The target is GKB99_04750, an archaeal protein of the UPF0235 family. The site spans strands and helices, with hydrophobic side chains lying among charged ones.

Target sequence: MKVINVRVVTNAKKNDISEEMGQIKVHLKAQAVGGKANKALIELLAKFFNVKKSDVKIIRGERSREKTIEVDIGDDYTANAEKARTYRPDSKL

Starting nanobody binder: QVQLQESGGGLVQAGGSLRLSCAASGYTSSIKQRGWYRQAPGKEREFVAAITRNDFTMYADSVKGRFTISRDNAKNTVYLQMNSLKPEDTAVYYCAAFLVPGLSADYWGQGTQVTVSS

Computed backbone of the complex, before any changes:
């Protein structure tokens, strides 16, 4: 599981993701009405992480611009990342 | 381990264009996101653009519409096309590689200088 914090801006011209001051910022075309913005957020983050929508959950700040998101990135994905980080070839270049 | 090498930096007049390249080597099959960051003297490093393995692109607001990130999988290379350059774009540009999409890059290049004269 990966936990991220995002700032959401609704009524934007495009759906996009960026980074500002070390924080993920998400622009959504959807209005902040009912669940429309939250649904759009989940869809966009699922594309970003290349996971299913059901793997993306808002765990805090459901009605706030500042949200905490839990993403199930899978065990194989995590295992491959750890292998790459710890991989050291022999003393050869 | 993954090694990253930037190229294509240089001096250009305001309004001009440059294309940066970042070649990746080593254990590259694990890379899920590639990105560009920049650092001007006396400033903190800032995000410029990124692309994920599934072609999701991201841009800092300050470069949207002027910069385009792309990649060539056959060459393990990402590009940053920089158009309509401004003096404020002057910085050392670093490429980065991510084993997990997000904010924490795992590998960094050495950097290439971009200088935009007025």
């Amino acid at each position: 599981m990966k936990v991220i914090n995002v700032r959401v801006v609704t009524n934007a011209k495009k759906n996009d993701i960026s980074e500002e001051m070390g924080q993920i910022k998400v622009h959504l075309k959807a209005q902040a009405v009912g669940g429309k913005a939250n649904k759009a957020l989940i869809e966009l983050l699922a594309k970003f992480f290349n996971v299913k929508k059901s793997d993306v959950k808002i765990i805090r700040g459901e009605r706030s611009r500042e949200k905490t998101i839990e993403v199930d990135i899978g065990d194989d994905y995590t295992a491959n990342a750890e292998k790459a980080r710890t991989y050291r070839p022999d003393s050869k270049l | 381990q993954v090694q990253l090498q930037e190229s294509g930096g240089g001096l250009v007049q305001a309004g001009g264009s440059l294309r940066l390249s970042c070649a990746a080597s080593g254990y590259t099959s694990s890379i899920k996101q590639r990105g560009w960051y920049r650092q001007a003297p006396g400033k903190e490093r800032e995000f410029v653009a990124a692309i994920t393995r599934n072609d999701f692109t991201m841009y800092a607001d300050s470069v949207k519409g002027r910069f385009t990130i792309s990649r060539d999988n056959a060459k393990n290379t990402v590009y940053l096309q920089m158009n309509s350059l401004k003096p404020e774009d002057t910085a050392v540009y670093y490429c980065a590689a991510f084993l997990v999409p997000g904010l924490s890059a795992d590998y960094w290049g050495q950097g290439t200088q971009v200088t935009v004269s007025s």

Numbering runs sequentially along each chain and follows no antibody scheme. All structures and binding outcomes here are computed, not measured.

Initially, the binder's CDR2 loop lies against target Ile17, Leu44, Lys47 and Phe48. CDR3 also meets target Phe48 and, with CDR1, reaches the helical stretch from target Tyr77 to Arg85. Each round mutates the incumbent, the best binder so far.

If the incumbent acquires G102Q+D106Y, which way does binding move? Sharply downward, by prediction. In CDR3, Gly102 grazes target Phe48 and Asp106 forms a salt bridge with target Arg85. The variant has no reliable pose; lost charge pairing or added bulk could be responsible.

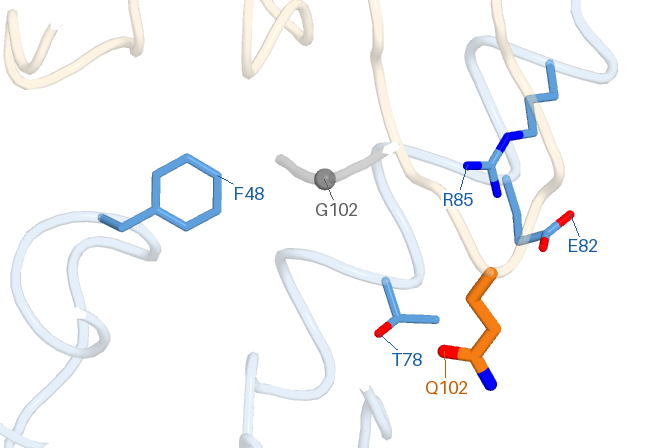
G102Q near target Phe48 and Arg85, with the old side chain gray, the new one orange and target residues blue. Here and below, any dashes link polar atoms that lie close in one sampled model; the discussion ignores those that don't recur across predictions.

How does Q33P+Y107R stack up against the incumbent? Far behind in predicted binding. Gln33 in CDR1 brushes target Phe48, and Tyr107 in CDR3 hydrogen-bonds to the backbone of target Ala84. The variant cannot be placed confidently, perhaps because proline constrains CDR1 or arginine repels target Arg85.

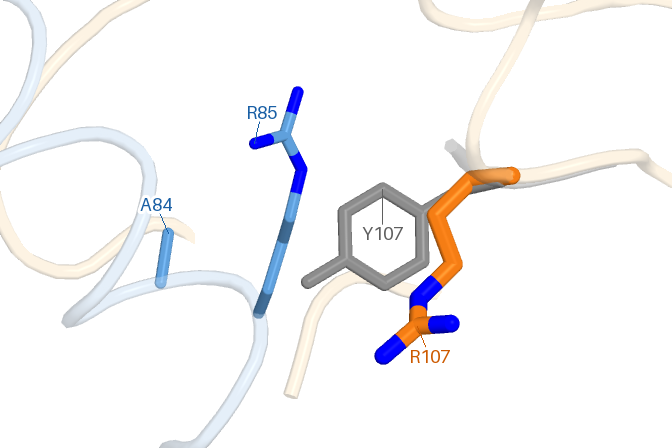
Y107R beside target Ala84 and Arg85.

Does L99K+G102A+L103V weaken or strengthen binding? It is predicted to weaken it greatly, leaving the new contacts uncertain. Within CDR3, Leu99 rests on target Ala81, Ala84 and Arg85, and Leu103 on target Glu19, Gln23 and Ile24. Charging one and shortening the other may spoil this packing, as may a methyl group at binder position 102.

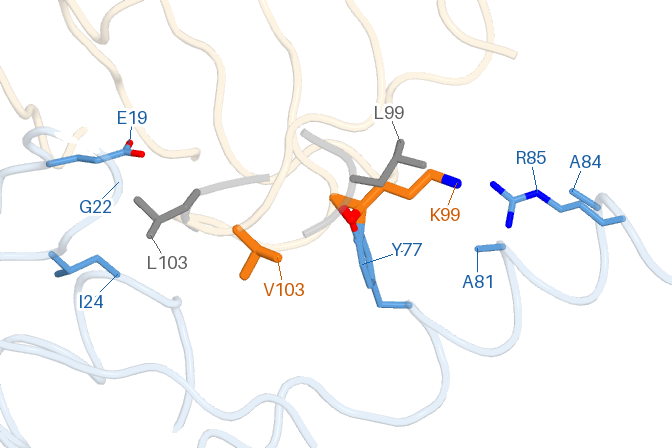
L99K and L103V with target Glu19, Ile24, Ala81 and Arg85.

Does M58I+V100M reduce binding? No, predicted binding rises greatly, and this becomes the incumbent. In CDR2, Met58 touches target Ile17 and Phe48, whereas Ile58 touches Ile17 and Ser18. In CDR3, Met100 keeps valine's contact with target Lys2 and exchanges Tyr77 for the hydrophobic Phe49 and Ile73.

Elsewhere, binder Tyr59 gains a backbone-to-backbone hydrogen bond with target Glu19, while binder Tyr37 loses its hydrogen bond to that residue. Binder Asp61 now hydrogen-bonds to target Ser18, and binder Ser30 meets target Asn80. A closer fit along the target strand may explain the gain, but neither mutation can be credited alone.

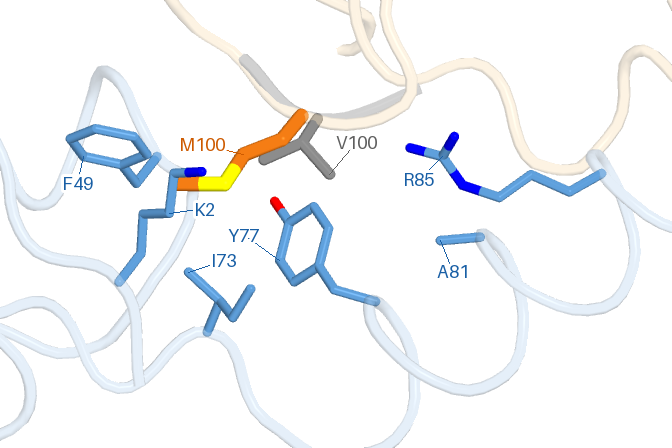
V100M among target Lys2, Phe49, Ile73 and Tyr77.

Suppose the incumbent takes on F56V+T57P+S104N: where does binding go? Steeply down in the prediction, with no dependable pose. Phe56 in CDR2 covers target Ile17, Leu44, Lys47 and Phe48, a patch valine may be too short to span. Binder Thr57 only skims target Ile17, though proline could distort its backbone, and Ser104 in CDR3 has no lasting contact.

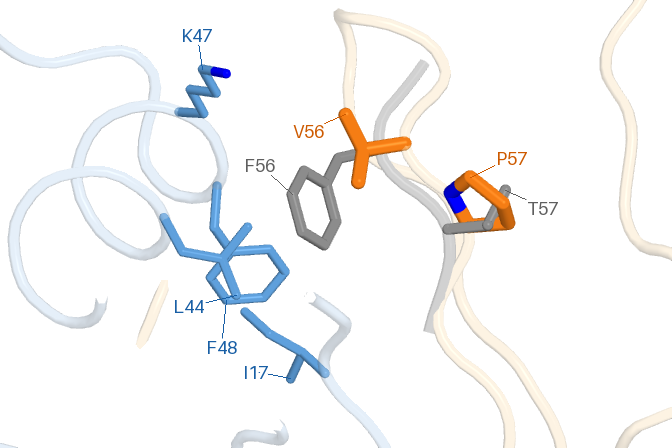
F56V and T57P with target Ile17, Leu44, Lys47 and Phe48.

How does S30V+L103M compare with the incumbent? Its modelled binding is far poorer. Ser30 in CDR1 meets target Asn80, and binder Leu103 sits against target Glu19, Gln23 and Ile24. The variant's placement is unresolved, but leucine's branched shape may fit that surface better than flexible methionine.

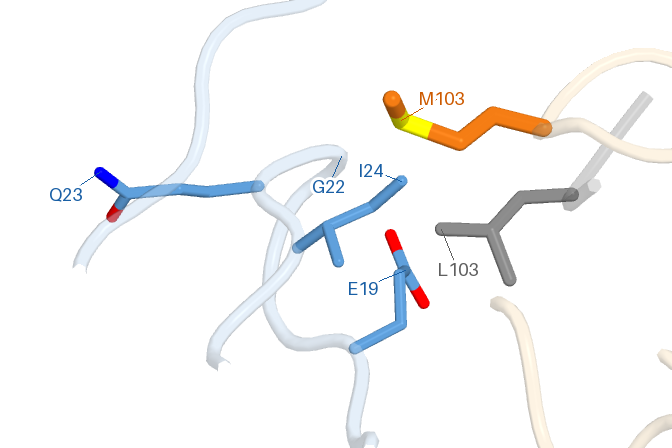
L103M beside target Glu19, Gly22, Gln23 and Ile24.

Is binding weaker or stronger with I58K+P101T? Much weaker, as computed, and no clear pose emerges. Binder Ile58 lies on target Ile17 and Ser18, and Pro101 in CDR3 on target Phe48 and Phe49. Lysine may bury a charge, while threonine gives up a rigid ring suited to aromatic neighbours.

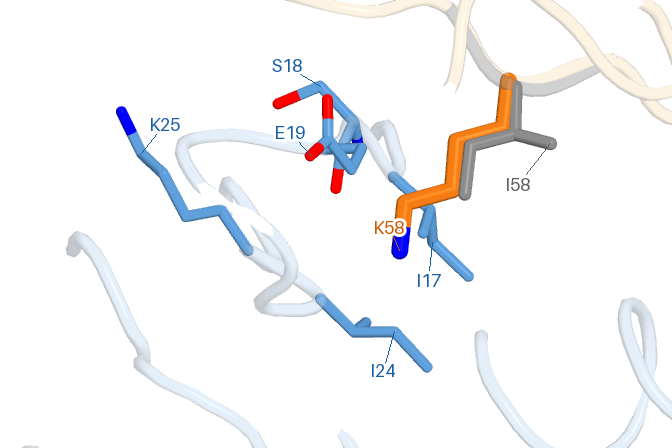
I58K near target Ile17, Ser18 and Lys25.

Does S30P+T57V+Y59M lower binding? No, it plainly improves predicted binding, and all three mutations are carried forward. In CDR1, Pro30 lacks serine's steady contact with target Asn80. In CDR2, Val57 still just brushes target Ile17, and Met59 keeps the backbone hydrogen bond with target Glu19. These contacts do not explain the gain.

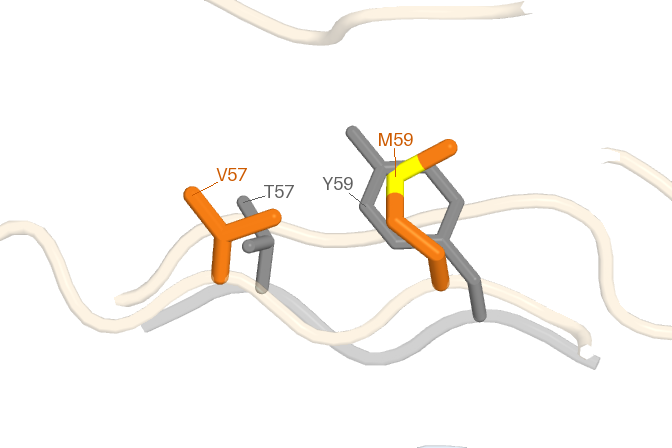
Y59M and T57V, with no target residue near enough to be drawn.

Were the incumbent to gain F56M+L103F+Y107H, how would binding shift? Far downward, the prediction says, with no trustworthy pose. Binder Phe56 contacts target Ile17, Leu44 and Phe48, while binder Tyr107 now has no steady partner. A ring replacing binder Leu103 might crowd target Glu19, Gln23 and Ile24, although the three effects cannot be separated.

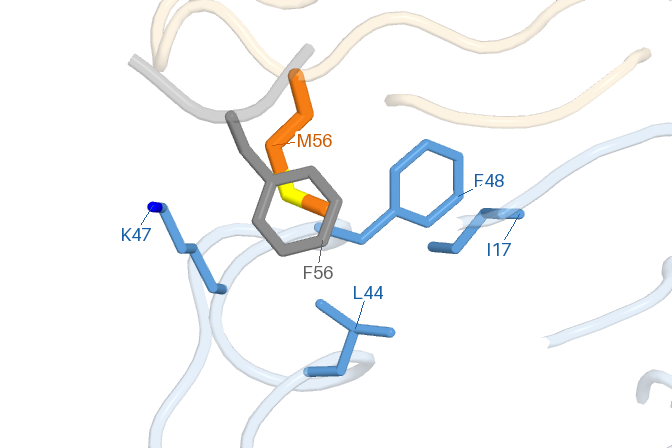
F56M among target Ile17, Leu44, Lys47 and Phe48.

Where does T52W+V57I stand relative to the incumbent? Far behind on computed binding. In CDR2, Thr52 presses against target Phe48, and Val57 grazes target Ile17. The new contacts are uncertain, but tryptophan may need much more room than threonine occupies.

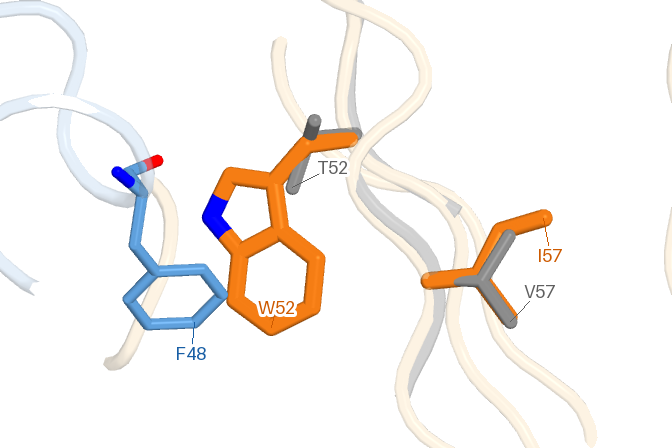
T52W and V57I with target Phe48.

Does T52E+V57I+L99Q loosen or tighten binding? It is expected to loosen it severely, and the variant finds no convincing pose. Binder Val57 hardly touches the target, and Leu99 has no persistent contact in this incumbent. Suspicion therefore falls on binder Glu52, which would put a charge against the nonpolar ring of target Phe48.

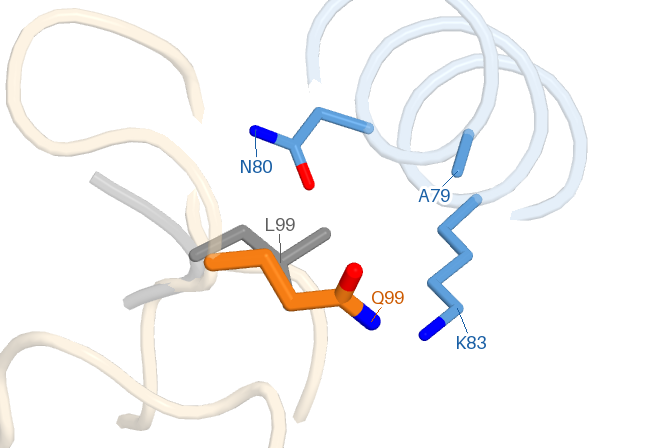
L99Q near target Ala79, Asn80 and Lys83.

Does F56Y+L103A cut into binding? Yes, deeply, by prediction, and the pose becomes uncertain. Tyrosine adds a hydroxyl where binder Phe56 meets the hydrophobic target residues Ile17, Leu44 and Phe48. Alanine removes most of the side chain that binder Leu103 lays against target Glu19, Gln23 and Ile24. Either could be costly.

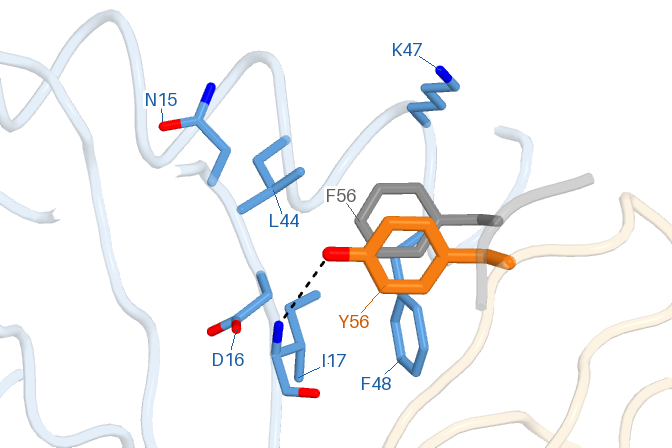
F56Y beside target Ile17, Leu44, Lys47 and Phe48.

If F56M+M100V enters the incumbent, which direction does binding take? Plainly upward in the prediction, so this variant takes over. Binder Met56 keeps target Leu44 and Phe48 and trades Ile17 for Lys47. Binder Met100 has been touching target Lys2 and Ile73; the restored valine adds Phe49 and Tyr77.

Both replacements preserve hydrophobic packing, though neither is tested alone. The result suggests that F56M is not enough to explain the ninth round's loss, and that the fourth round's gain need not depend on binder Met100.

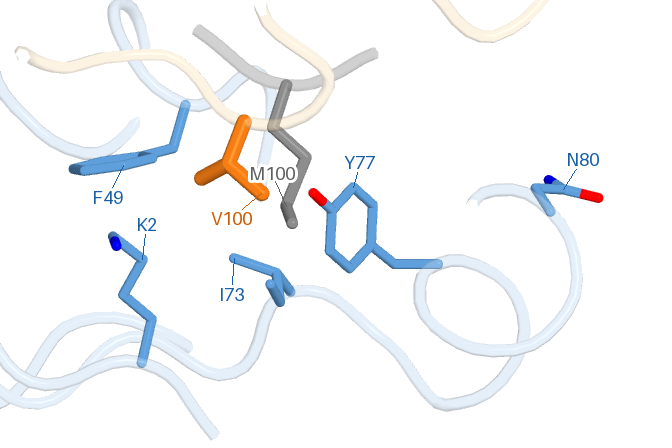
M100V among target Lys2, Phe49, Ile73 and Tyr77.

How does Y27F+T52W+V100I fare against the incumbent? It trails badly in predicted binding and lacks a settled pose. Tyr27 in CDR1 lies against target Lys83, Ala84 and Tyr87, and here loses its hydroxyl. Tryptophan may again crowd target Phe48, while isoleucine may fit less neatly than binder Val100 among target Phe49, Ile73 and Tyr77.

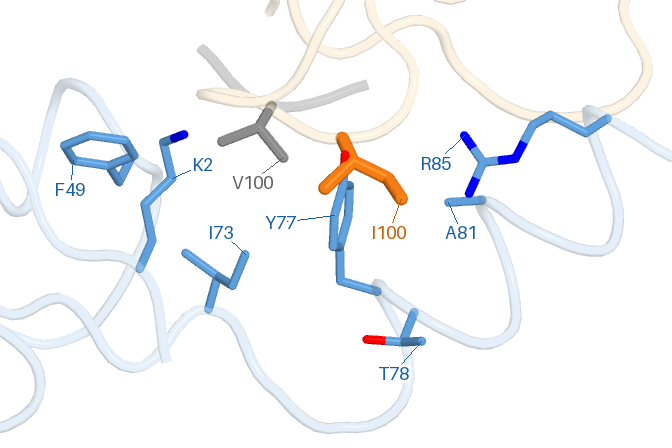
V100I with target Lys2, Phe49, Ile73 and Tyr77.

Does M56F+L99E+G102S weaken or strengthen binding? It greatly weakens modelled binding. Binder Phe56 retains methionine's partners and regains target Ile17, and binder Ser102 lightly touches target Lys2 as well as Phe48. Binder Glu99, however, loses leucine's contact with target Ala81. A charge may suit that spot poorly, but the other mutations could share the blame.

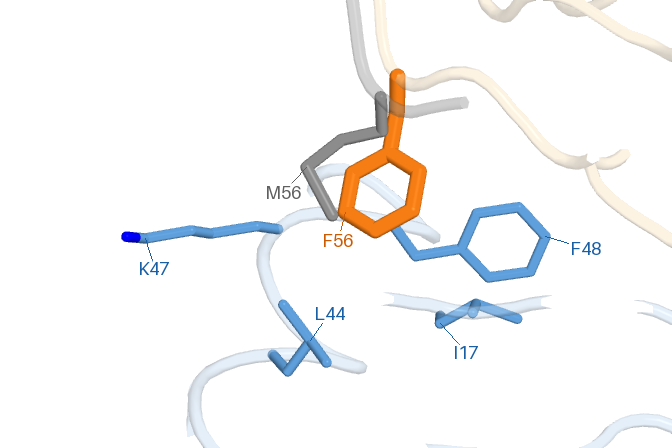
M56F against target Ile17, Leu44, Lys47 and Phe48.

Is binding reduced by I58P+L99Y? Yes, the predicted drop is large, and the variant has no secure placement. Binder Ile58 nestles against target Ile17, Ser18 and Phe48, and binder Leu99 against target Ala81. Proline may disturb the neighbouring backbone bond to target Glu19, while tyrosine may be too bulky.

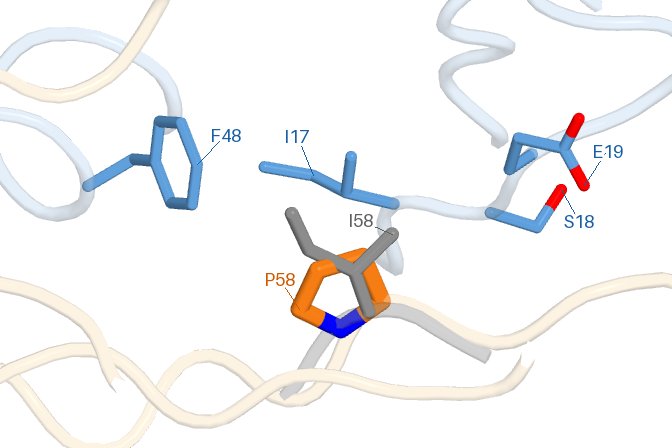
I58P near target Ile17, Ser18, Glu19 and Phe48.

With Y27I+I58K+G102R added, where would binding head? Far lower, as computed, with no reliable pose. Binder Tyr27 gives up the ring that meets target Lys83, Ala84 and Tyr87, and lysine again replaces a hydrophobic partner of target Ile17. Arginine may also be hard to accommodate where binder Gly102 skims target Phe48.

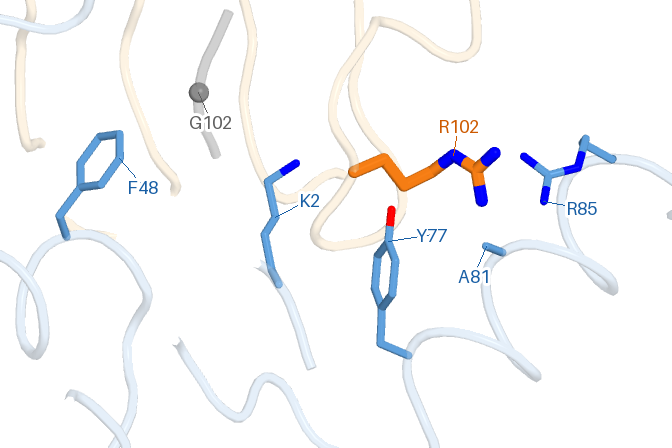
G102R among target Lys2, Phe48, Tyr77 and Arg85.

How does Y27F+V57P measure up to the incumbent? It falls far short in predicted binding, and its contacts cannot be assigned. Phenylalanine keeps the ring that binder Tyr27 sets near target Tyr87, and binder Val57 scarcely meets target Ile17, so the old contacts explain little. Proline may strain CDR2, or the tyrosine hydroxyl may matter.

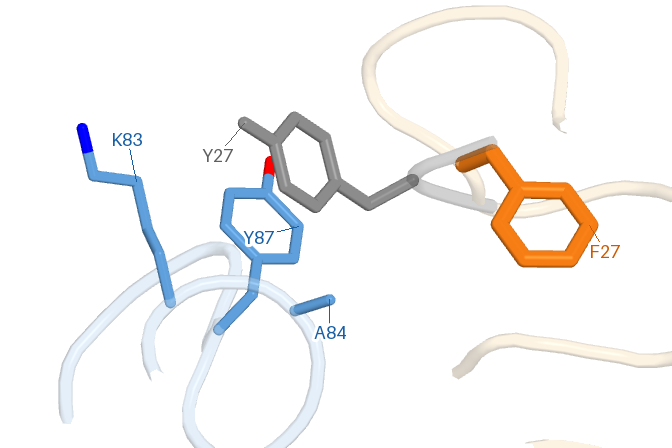
Y27F beside target Lys83, Ala84 and Tyr87.

Does Q33E+L99V diminish binding? Yes, heavily, according to the prediction, which yields no firm pose. Glutamate introduces a charge where binder Gln33 brushes target Phe48, and valine may not reach target Ala81 as binder Leu99 does.

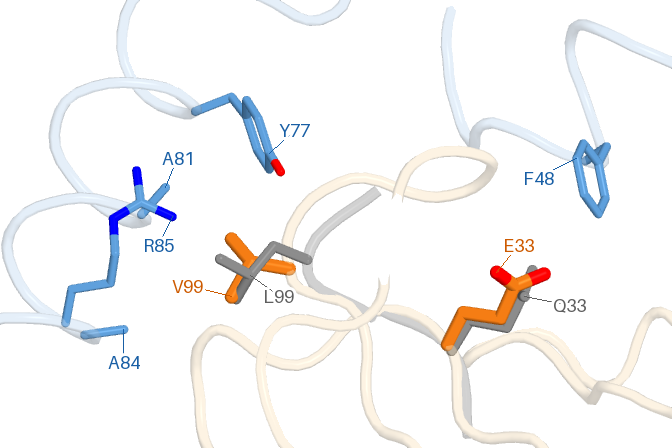
L99V and Q33E with target Phe48, Tyr77, Ala81 and Arg85.

The best design overall is the incumbent from the thirteenth round, carrying S30P+F56M+T57V+M58I+Y59M, with position 100 back to its original valine. Its interface is confidently modelled, and its predicted binding is far better than the starting design's.

Final sequence: QVQLQESGGGLVQAGGSLRLSCAASGYTSPIKQRGWYRQAPGKEREFVAAITRNDMVIMADSVKGRFTISRDNAKNTVYLQMNSLKPEDTAVYYCAAFLVPGLSADYWGQGTQVTVSS

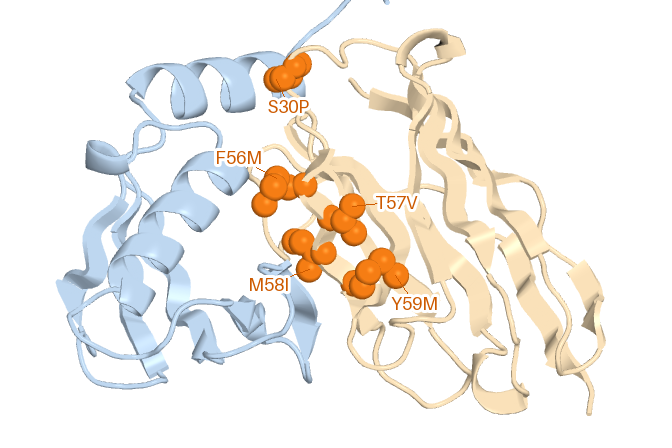
The final complex, with the target pale blue, the binder pale orange and side chains that differ from the start as orange spheres.

The predictions favor a binder that surrounds target Phe48 and Phe49 with uncharged, mostly hydrophobic side chains of modest size. CDR2 supplies small Thr52, flexible Met56 and branched Ile58, while CDR3 supplies Val100 and Pro101, followed by tiny Gly102. Farther out, they favor binder Leu103 against target Ile24, binder Leu99 by target Ala81, and aromatic binder Tyr27 against target Lys83, Ala84 and Tyr87.

Polar contacts complete the preferred interface. The binder's backbone at positions 59 and 61 pairs with target Glu19, and its Asn54 hydrogen-bonds to the backbone of target Lys47. Its framework residues Asp61 and Lys64 form salt bridges with target Lys25 and Asp16, respectively.

The predictions disfavor variants with bulk or charge at binder position 52, proline at 57 or 58, lysine at 58, or replacements for Tyr27, Leu99, Gly102 or Leu103. Because every mutation comes with others, these preferences are inferences from combinations.